# Side-chain swaps in a minibinder against a cupin domain-containing protein

The target is a cupin domain-containing protein, a member of a superfamily built around a small β-barrel. Its site combines exposed strands and neighboring loops with a helical stretch bearing nonpolar side chains.

Target sequence: MHPAYNMSSTQSMGRLEERNLNTKPDETRKFDKGKLDIANIGDVSIGRFTLEPGWKWSTSVKPIVKTDSCQQHHTGYIISGRMRVRMDNGTEMECGPGDVAIIPPGHDAWVEGNEPCIGIDFTGAKTYAQR

Starting binder, a helical design of 69 residues: QKNYVTEKQLDDLVDALNRKDPDKARALYRKALEDAKGNPDATEKVESVMDVFIAFGKFSLDETKKLLQ

Structure prediction before any mutation:
Amino acid sequence: MHPAYNMSSTQSMGRLEERNLNTKPDETRKFDKGKLDIANIGDVSIGRFTLEPGWKWSTSVKPIVKTDSCQQHHTGYIISGRMRVRMDNGTEMECGPGDVAIIPPGHDAWVEGNEPCIGIDFTGAKTYAQR
Amino acid sequence: QKNYVTEKQLDDLVDALNRKDPDKARALYRKALEDAKGNPDATEKVESVMDVFIAFGKFSLDETKKLLQ
């Protein structure tokens, strides 16, 4: 006998929804040398980051979060501009337009060049397949 | 009433946010905002911490709602 998988009765399935991050973001969060425009749509939150030249996690974010390196897992897509990522073990990767990237915990990152780095960060990008 | 926040208050908030404990973080955030009331510099410090963590902390939509209630 399979245990019953019980979904929340409050979930709205199959509804057609849209949001435009250029004209109608649900939220904008500003921080040193950048911002995140957020759309809350269905059960997900989608963010578009805009990181200015000179943005670096270890100088723009670390003074506030106070961890030795960024401990977040990122799944993202770069729309424009360029970003370099350095893992704690010294491995580096550069991301540019059209790249989809997975960045594990334990890294620093910074904008390269004189143009903003703009991309999408998928909040909850790891899709939970229940069992 | 107090109109300032201590380094310890900010450190405790940051720790709760790093541990992904939204109930504790919300309580610390609300207390810090109340203590900062009437002091724009203190309020900005507290709000900047929350803004950074919402942008970079990878909270789910439900967690973010709990933090900001």
């Amino acid at each position: 006998m399979h245990p019953a998988y019980n979904m929340s009765s409050t979930q709205s399935m199959g509804r057609l929804e849209e949001r435009n991050l250029n004209t109608k973001p649900d939220e904008t969060r500003k921080f040193d040398k950048g911002k995140l425009d957020i759309a809350n749509i269905g059960d997900v939150s989608i963010g578009r980051f805009t990181l200015e030249p000179g943005w670096k996690w270890s100088t723009s974010v670390k003074p506030i979060v106070k961890t030795d390196s960024c401990q977040q897992h990122h799944t993202g897509y770069i729309i424009s501009g360029r970003m370099r990522v350095r893992m704690d073990n010294g491995t580096e990767m550069e991301c540019g337009p059209g790249d989809v990237a997975i960045i594990p915990p334990g890294h620093d990152a910074w904008v390269e060049g004189n143009e903003p780095c703009i991309g999408i960060d998928f909040t909850g990008a790891k899709t939970y397949a229940q069992r | 009433q107090k109109n300032y926040v201590t380094e310890k208050q900010l450190d405790d908030l940051v720790d709760a946010l790093n541990r992904k404990d939204p109930d504790k973080a919300r309580a610390l955030y609300r207390k810090a905002l109340e203590d900062a009331k009437g002091n724009p510099d203190a309020t900005e410090k507290v709000e900047s911490v929350m803004d950074v963590f919402i942008a970079f902390g990878k909270f789910s939509l439900d967690e973010t709602k709990k933090l900001l209630q």

All structures and binding changes described here come from computational assessment of predicted interfaces, and none is measured. Each design is built on and compared with the template, meaning the best design so far. Swaps always refer to the binder.

## G57P

G57P replaces a binder loop glycine that only grazes target Gln72. If this swap is introduced, binding is predicted to weaken. The variant cannot be placed reliably on the target, so its contacts are unknown. Proline restricts the backbone and may exclude a loop shape open to glycine. The starting design remains the template.

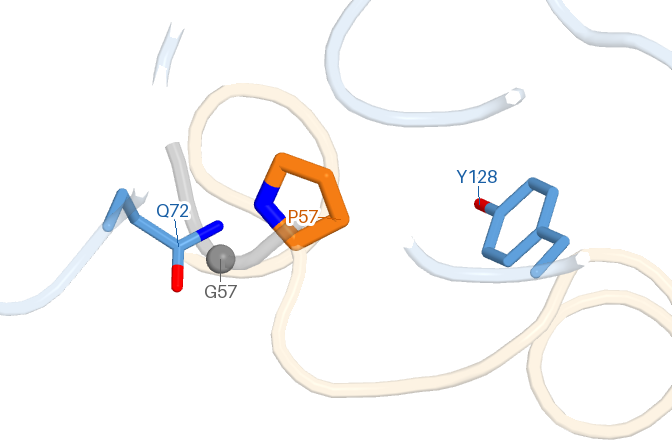
G57P beside target Gln72 and Tyr128, with the old side chain in gray, the new one in orange and target residues in blue. Dashes in these pictures mark polar contacts in a single prediction; the text goes by what most predictions agree on, which may be fewer bonds.

## N18W and L61H

Binder Asn18, in helix 1, hydrogen-bonds to the backbone of target Val65, while binder Leu61, in helix 4, rests against target Asn40. Together, N18W and L61H are predicted to be unfavorable for binding. No dependable bound arrangement emerges. Losing the asparagine amide may matter, but the effects of the swaps cannot be separated. Neither is kept.

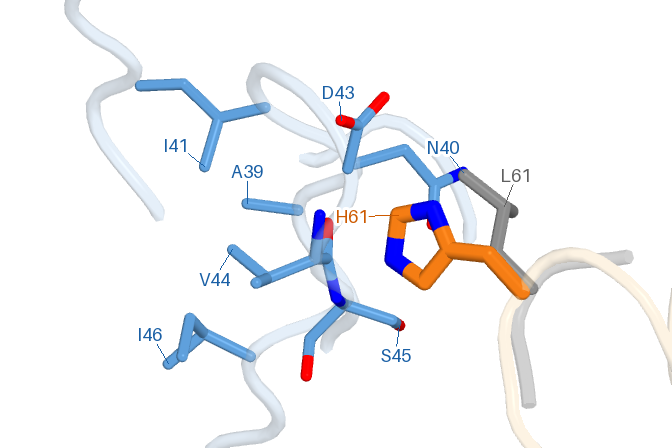
L61H laid onto the template's pose, near target residues including Asn40, Asp43 and Val44.

## F59Y

F59Y adds a hydroxyl to a binder loop phenylalanine in marginal contact with target Thr123. In this model, the swap appears to leave the binder worse at binding the target. Its placement is uncertain, and the faint original contact does not explain the loss. Phe59 stays.

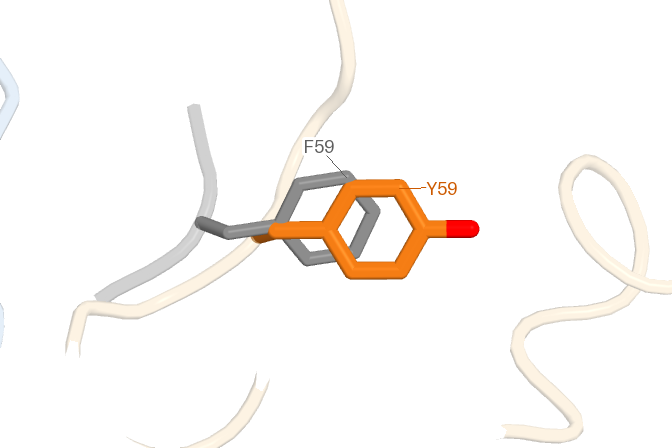
F59Y, with no target residue close enough to be drawn.

## V52D

Binder Val52, in helix 3, lies against target Ile64. The computed verdict on V52D is a greatly impaired binder, with no well-defined position on the target. Aspartate probably pays heavily for shedding water beside a hydrocarbon side chain that cannot offset its charge. The template keeps valine.

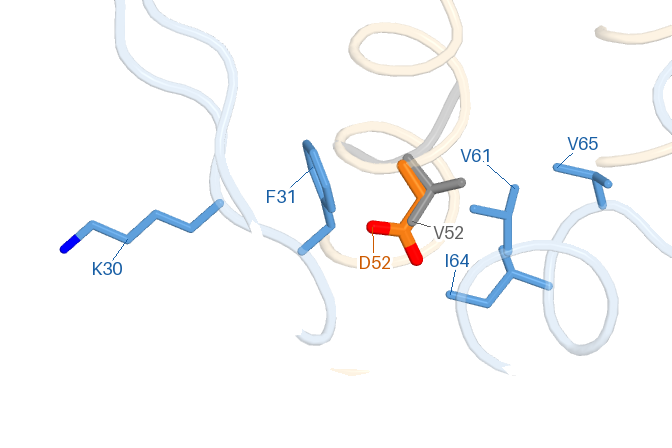
V52D laid onto the template's pose, among target Lys30, Phe31, Val61, Ile64 and Val65.

## V14Q

V14Q alters helix 1 where binder Val14 meets the side chain of target Val65. For this binder, the swap is expected to hinder binding severely. The new contacts are unresolved, but a longer, polar glutamine plausibly fits poorly where the valines met. The swap is dropped.

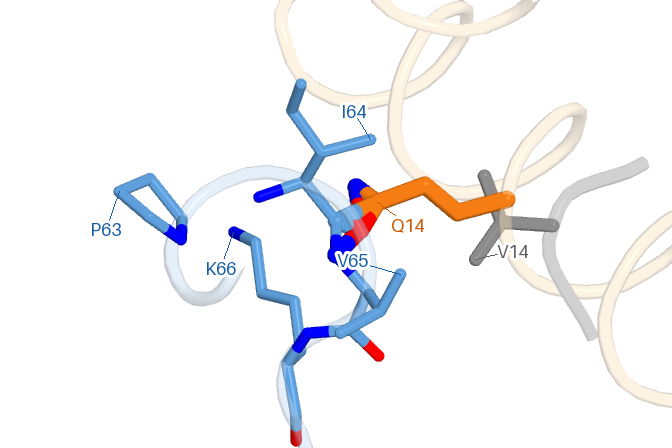
V14Q beside target Pro63, Ile64, Val65 and Lys66.

## D51A

Binder Asp51, in helix 3, lies along target Arg29 and forms a salt bridge with it. If D51A is introduced, predicted binding weakens sharply, and the complex cannot be modelled with confidence. Alanine has no carboxylate, so the likely cost is the charge pairing with this strand of the target. Asp51 is retained.

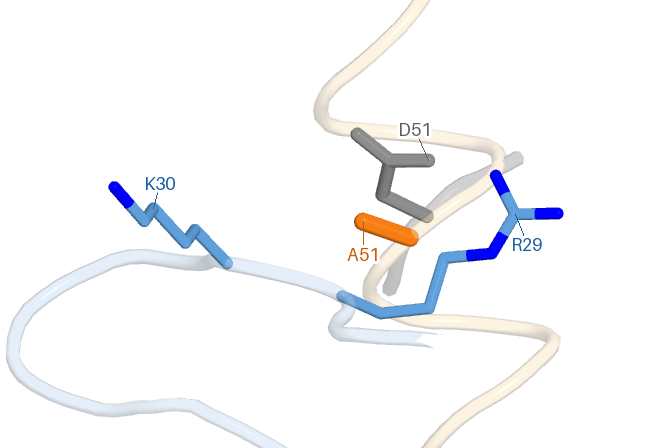
D51A beside target Arg29 and Lys30.

## F56R and F59Y

Binder Phe56, in helix 3, nestles among target Phe31, Trp55 and Val61, while binder Phe59 brushes target Thr123. Combining F56R with F59Y is computed to be highly unfavorable for binding, and yields no trustworthy pose. Because F59Y alone costs less, F56R probably accounts for the additional loss, by placing a charge in an aromatic, nonpolar patch. The template is unchanged.

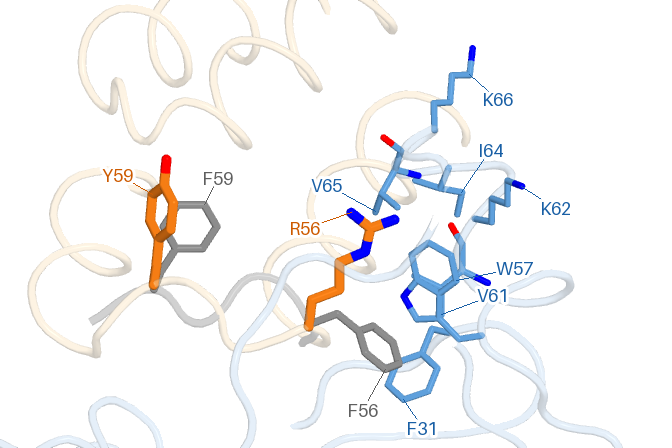
F56R and F59Y laid onto the template's pose, with target residues including Phe31, Trp57, Val61 and Val65.

## G57L

G57L puts a branched hydrocarbon side chain on binder Gly57, which skims target Gln72. In this model, the swap appears to leave the binder much worse at binding. Where the leucine would sit is uncertain. The loop may lack room for it, or may need backbone angles that favor glycine. It is not carried forward.

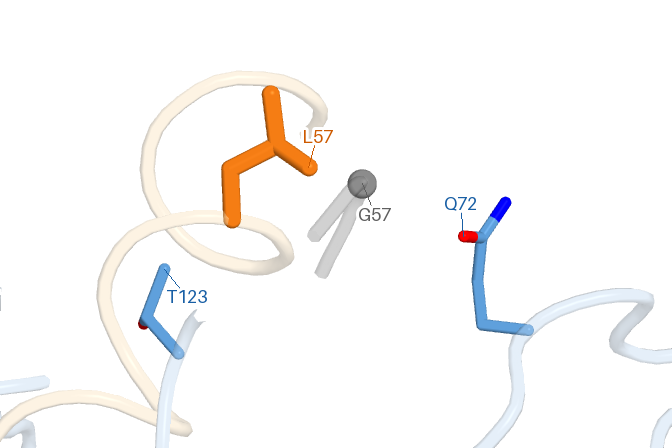
G57L laid onto the template's pose, near target Gln72 and Thr123.

## G57M

G57M gives the same binder glycine, at the fringe of target Gln72, a flexible, unbranched side chain. The predicted verdict is a severely impaired binder, again without a settled pose. Proline, leucine and methionine all do worse, which suggests that glycine's small size or backbone freedom matters here. Gly57 stays.

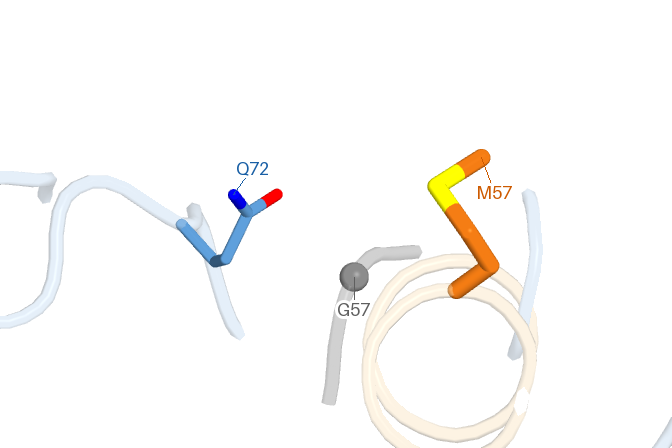
G57M laid onto the template's pose, near target Gln72.

## K58G

Binder Lys58, in the same loop, leans on target Gln72, forms a salt bridge with target Asp121 and hydrogen-bonds to the backbone of target Phe122. For this binder, K58G is predicted to help binding. Glycine retains only a glancing contact with Gln72, so the contacts do not explain the gain. One possibility is that a more pliable loop lets the adjoining helices seat better. This design becomes the template.

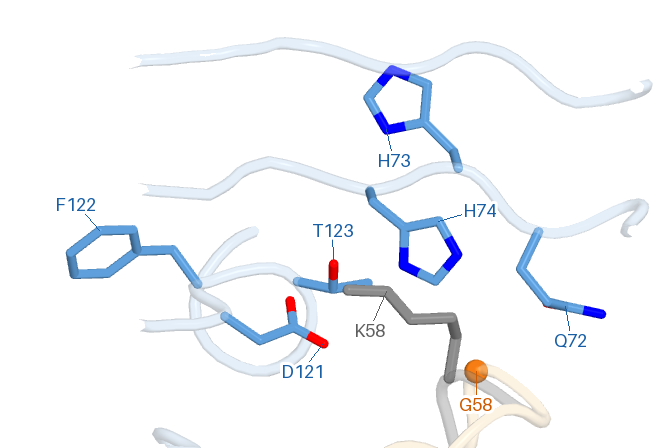
K58G with target residues including Gln72, Asp121 and Phe122.

## N18M and F53I

Both binder positions engage target Val65: Asn18 hydrogen-bonds to its backbone, and Phe53, in helix 3, presses against it. If N18M and F53I are introduced together, binding is expected to weaken greatly. No reliable contacts can be assigned. Methionine cannot reproduce the amide's hydrogen bonding and isoleucine lacks the ring's reach, so either could be responsible. Both are discarded.

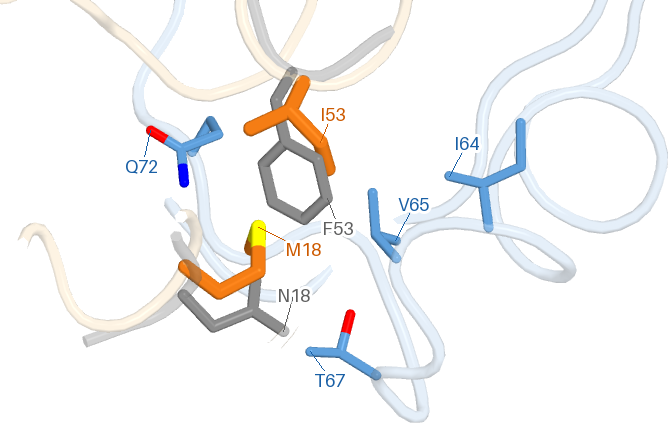
N18M and F53I near target Ile64, Val65, Thr67 and Gln72.

## K20I

Binder Lys20, in the loop after helix 1, makes only light contact with target Gln72. K20I is modelled as strongly unfavorable for binding, and leaves the binder's placement unresolved. So faint a contact does not account for the size of the loss, although a β-branched, nonpolar residue might disturb the loop. The template keeps Lys20.

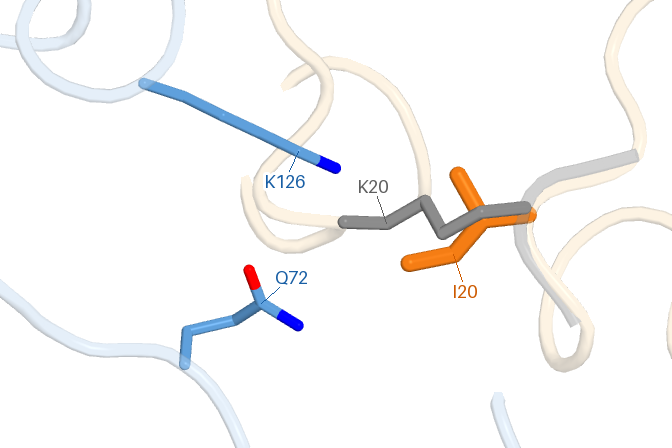
K20I near target Gln72 and Lys126.

## I54D

Binder Ile54, in helix 3, sits against target Arg29. In this model, I54D appears to make the binder worse at binding. Asp54 maintains that contact and adds a salt bridge to Arg29, but the binder shifts and its Leu61 loses contact with target Asn40. The new charge pair may be worth less than the packing given up, particularly as the template already pairs Arg29 with binder Asp51. The swap is not kept.

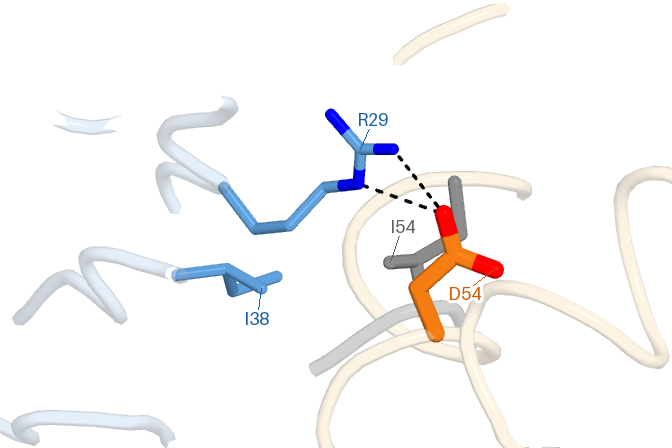
I54D beside target Arg29 and Ile38.

## L61R

L61R changes the binder's helix 4 leucine, which rests on target Asn40. The computed verdict is an improved binder. Arg61 still meets Asn40 and also reaches target Asp43 and Val44. Its length probably lets it cover more of this strand and loop, and its positive charge may suit the nearby aspartate, although no salt bridge is seen. L61R joins K58G in the template.

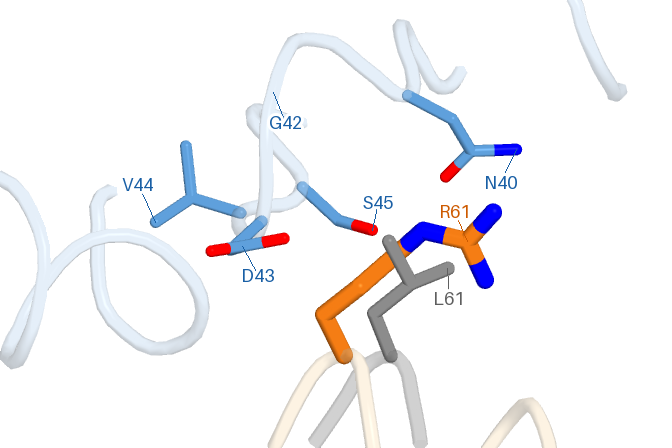
L61R with target Asn40, Gly42, Asp43, Val44 and Ser45.

## S48E

Binder Ser48, in helix 3, scarcely reaches target Ile64. For this binder, S48E helps predicted binding. Glu48 now lies firmly against Ile64, presumably through its methylene groups while the carboxylate stays in water. Glutamate also favors helices more than serine does, which may contribute. The swap is added to the template.

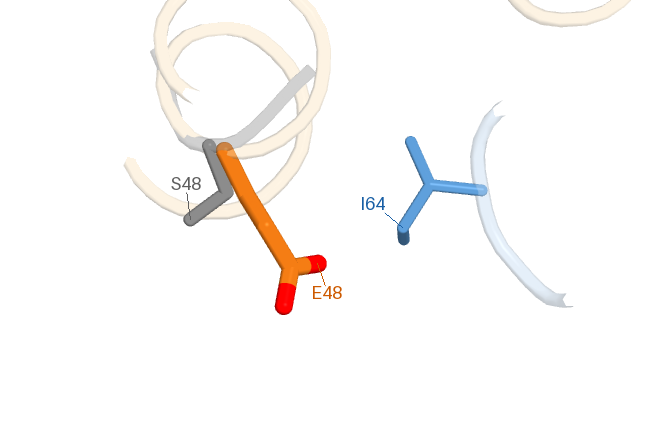
S48E beside target Ile64.

## P22I and I54L

Binder Pro22, in helix 2, has no persistent contact with the target, whereas binder Ile54 touches target Arg29. If P22I and I54L are introduced together, binding is predicted to improve. Ile22 likewise makes no lasting contact, and Leu54 remains against Arg29.

Elsewhere, binder Asp51 gains a hydrogen bond to the backbone of target Lys30, and the backbone of binder Gly58 gains one to target Gln72. Binder Lys20 loses a hydrogen bond it makes to Gln72 in the template, and binder Arg61 no longer packs against target Val44. These exchanges suggest a subtle reseating that cannot be credited to either swap alone. Both enter the template.

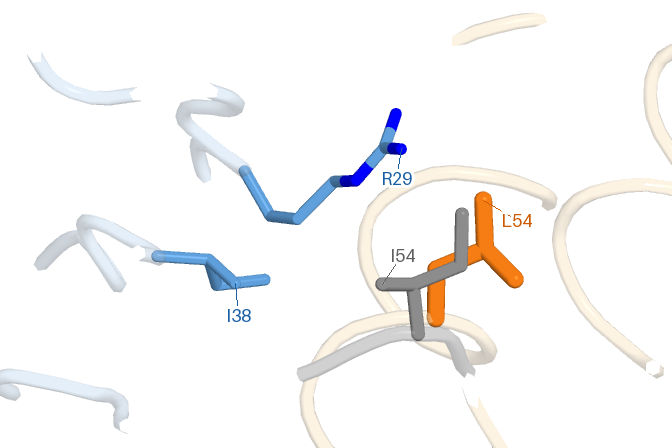
I54L beside target Arg29 and Ile38.

## D51I and L54F

Binder Asp51 holds target Arg29 through packing and a salt bridge, and hydrogen-bonds to the backbone of target Lys30. Binder Leu54 also contacts Arg29. The pair D51I and L54F is predicted to be very unfavorable for binding.

Phe54 stays against Arg29, but Ile51 only skims target Arg29, Lys30 and Phe31. Binder Ala55 loses contact with target Leu36, and binder Gly58 loses its hydrogen bond to target Gln72. Removal of the carboxylate is a plausible cause, consistent with D51A, though the bulkier Phe54 may contribute. Neither swap is kept.

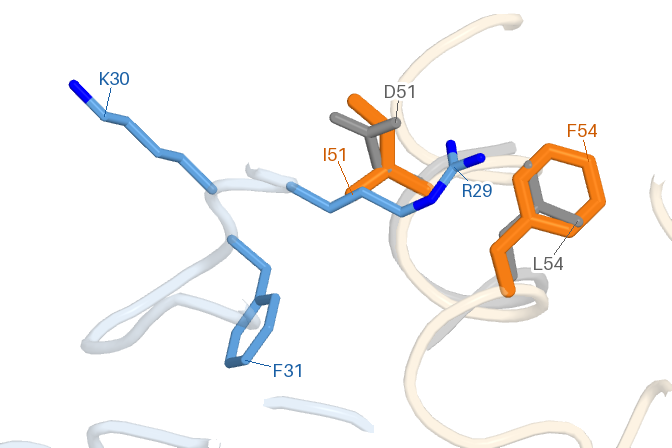
D51I and L54F beside target Arg29, Lys30 and Phe31.

## The final template: P22I, S48E, I54L, K58G and L61R

The best design overall is the template obtained on adding P22I and I54L. Its predicted binding is far better than that of the starting design, and its interface is modelled with confidence.

Final sequence: QKNYVTEKQLDDLVDALNRKDIDKARALYRKALEDAKGNPDATEKVEEVMDVFLAFGGFSRDETKKLLQ

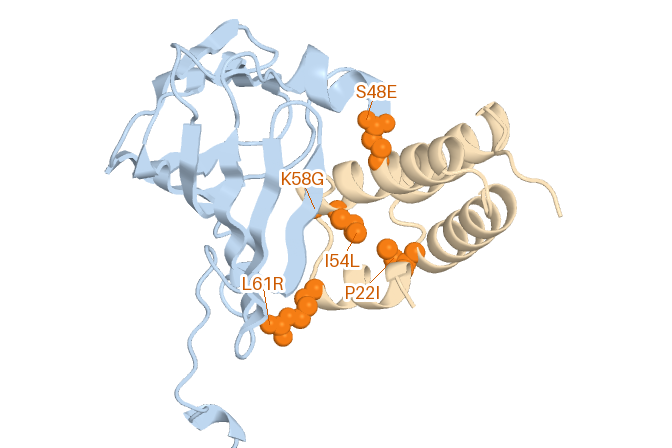
The whole final complex, with the target in pale blue, the binder in pale orange and side chains that differ from the start as orange spheres.

## What this target wants from a binder

The predictions favor a nonpolar face on binder helix 3. Binder Val49 and Val52 meet target Ile64, and binder Phe53 meets target Val65. Binder Ala55 fits against target Arg29, Phe31 and Leu36, while the ring of binder Phe56 lies among target Phe31, Trp55, Trp57 and Val61. Charge appears costly at binder positions 52 and 56, whereas glutamate is favored over serine at 48, where it can probably remain solvated.

Polar contacts surround this face. The predictions favor aspartate at binder position 51 for target Arg29 and the Lys30 backbone, with an aliphatic neighbor at 54. They favor arginine at 61, which in the final complex rests on target Asn40 and hydrogen-bonds to the backbones of target Gly42 and Val44. On helix 1, binder Asn18 bonds to the backbone of target Val65 and binder Asp11 pairs with target Lys66, although no design isolates either contribution.

In the binder's loops, the predictions favor glycine at 57 and 58, lysine over isoleucine at 20 and phenylalanine over tyrosine at 59. They argue against glutamine at 14, an added acid at 54, loss of the acid at 51, and any charge buried in the nonpolar face.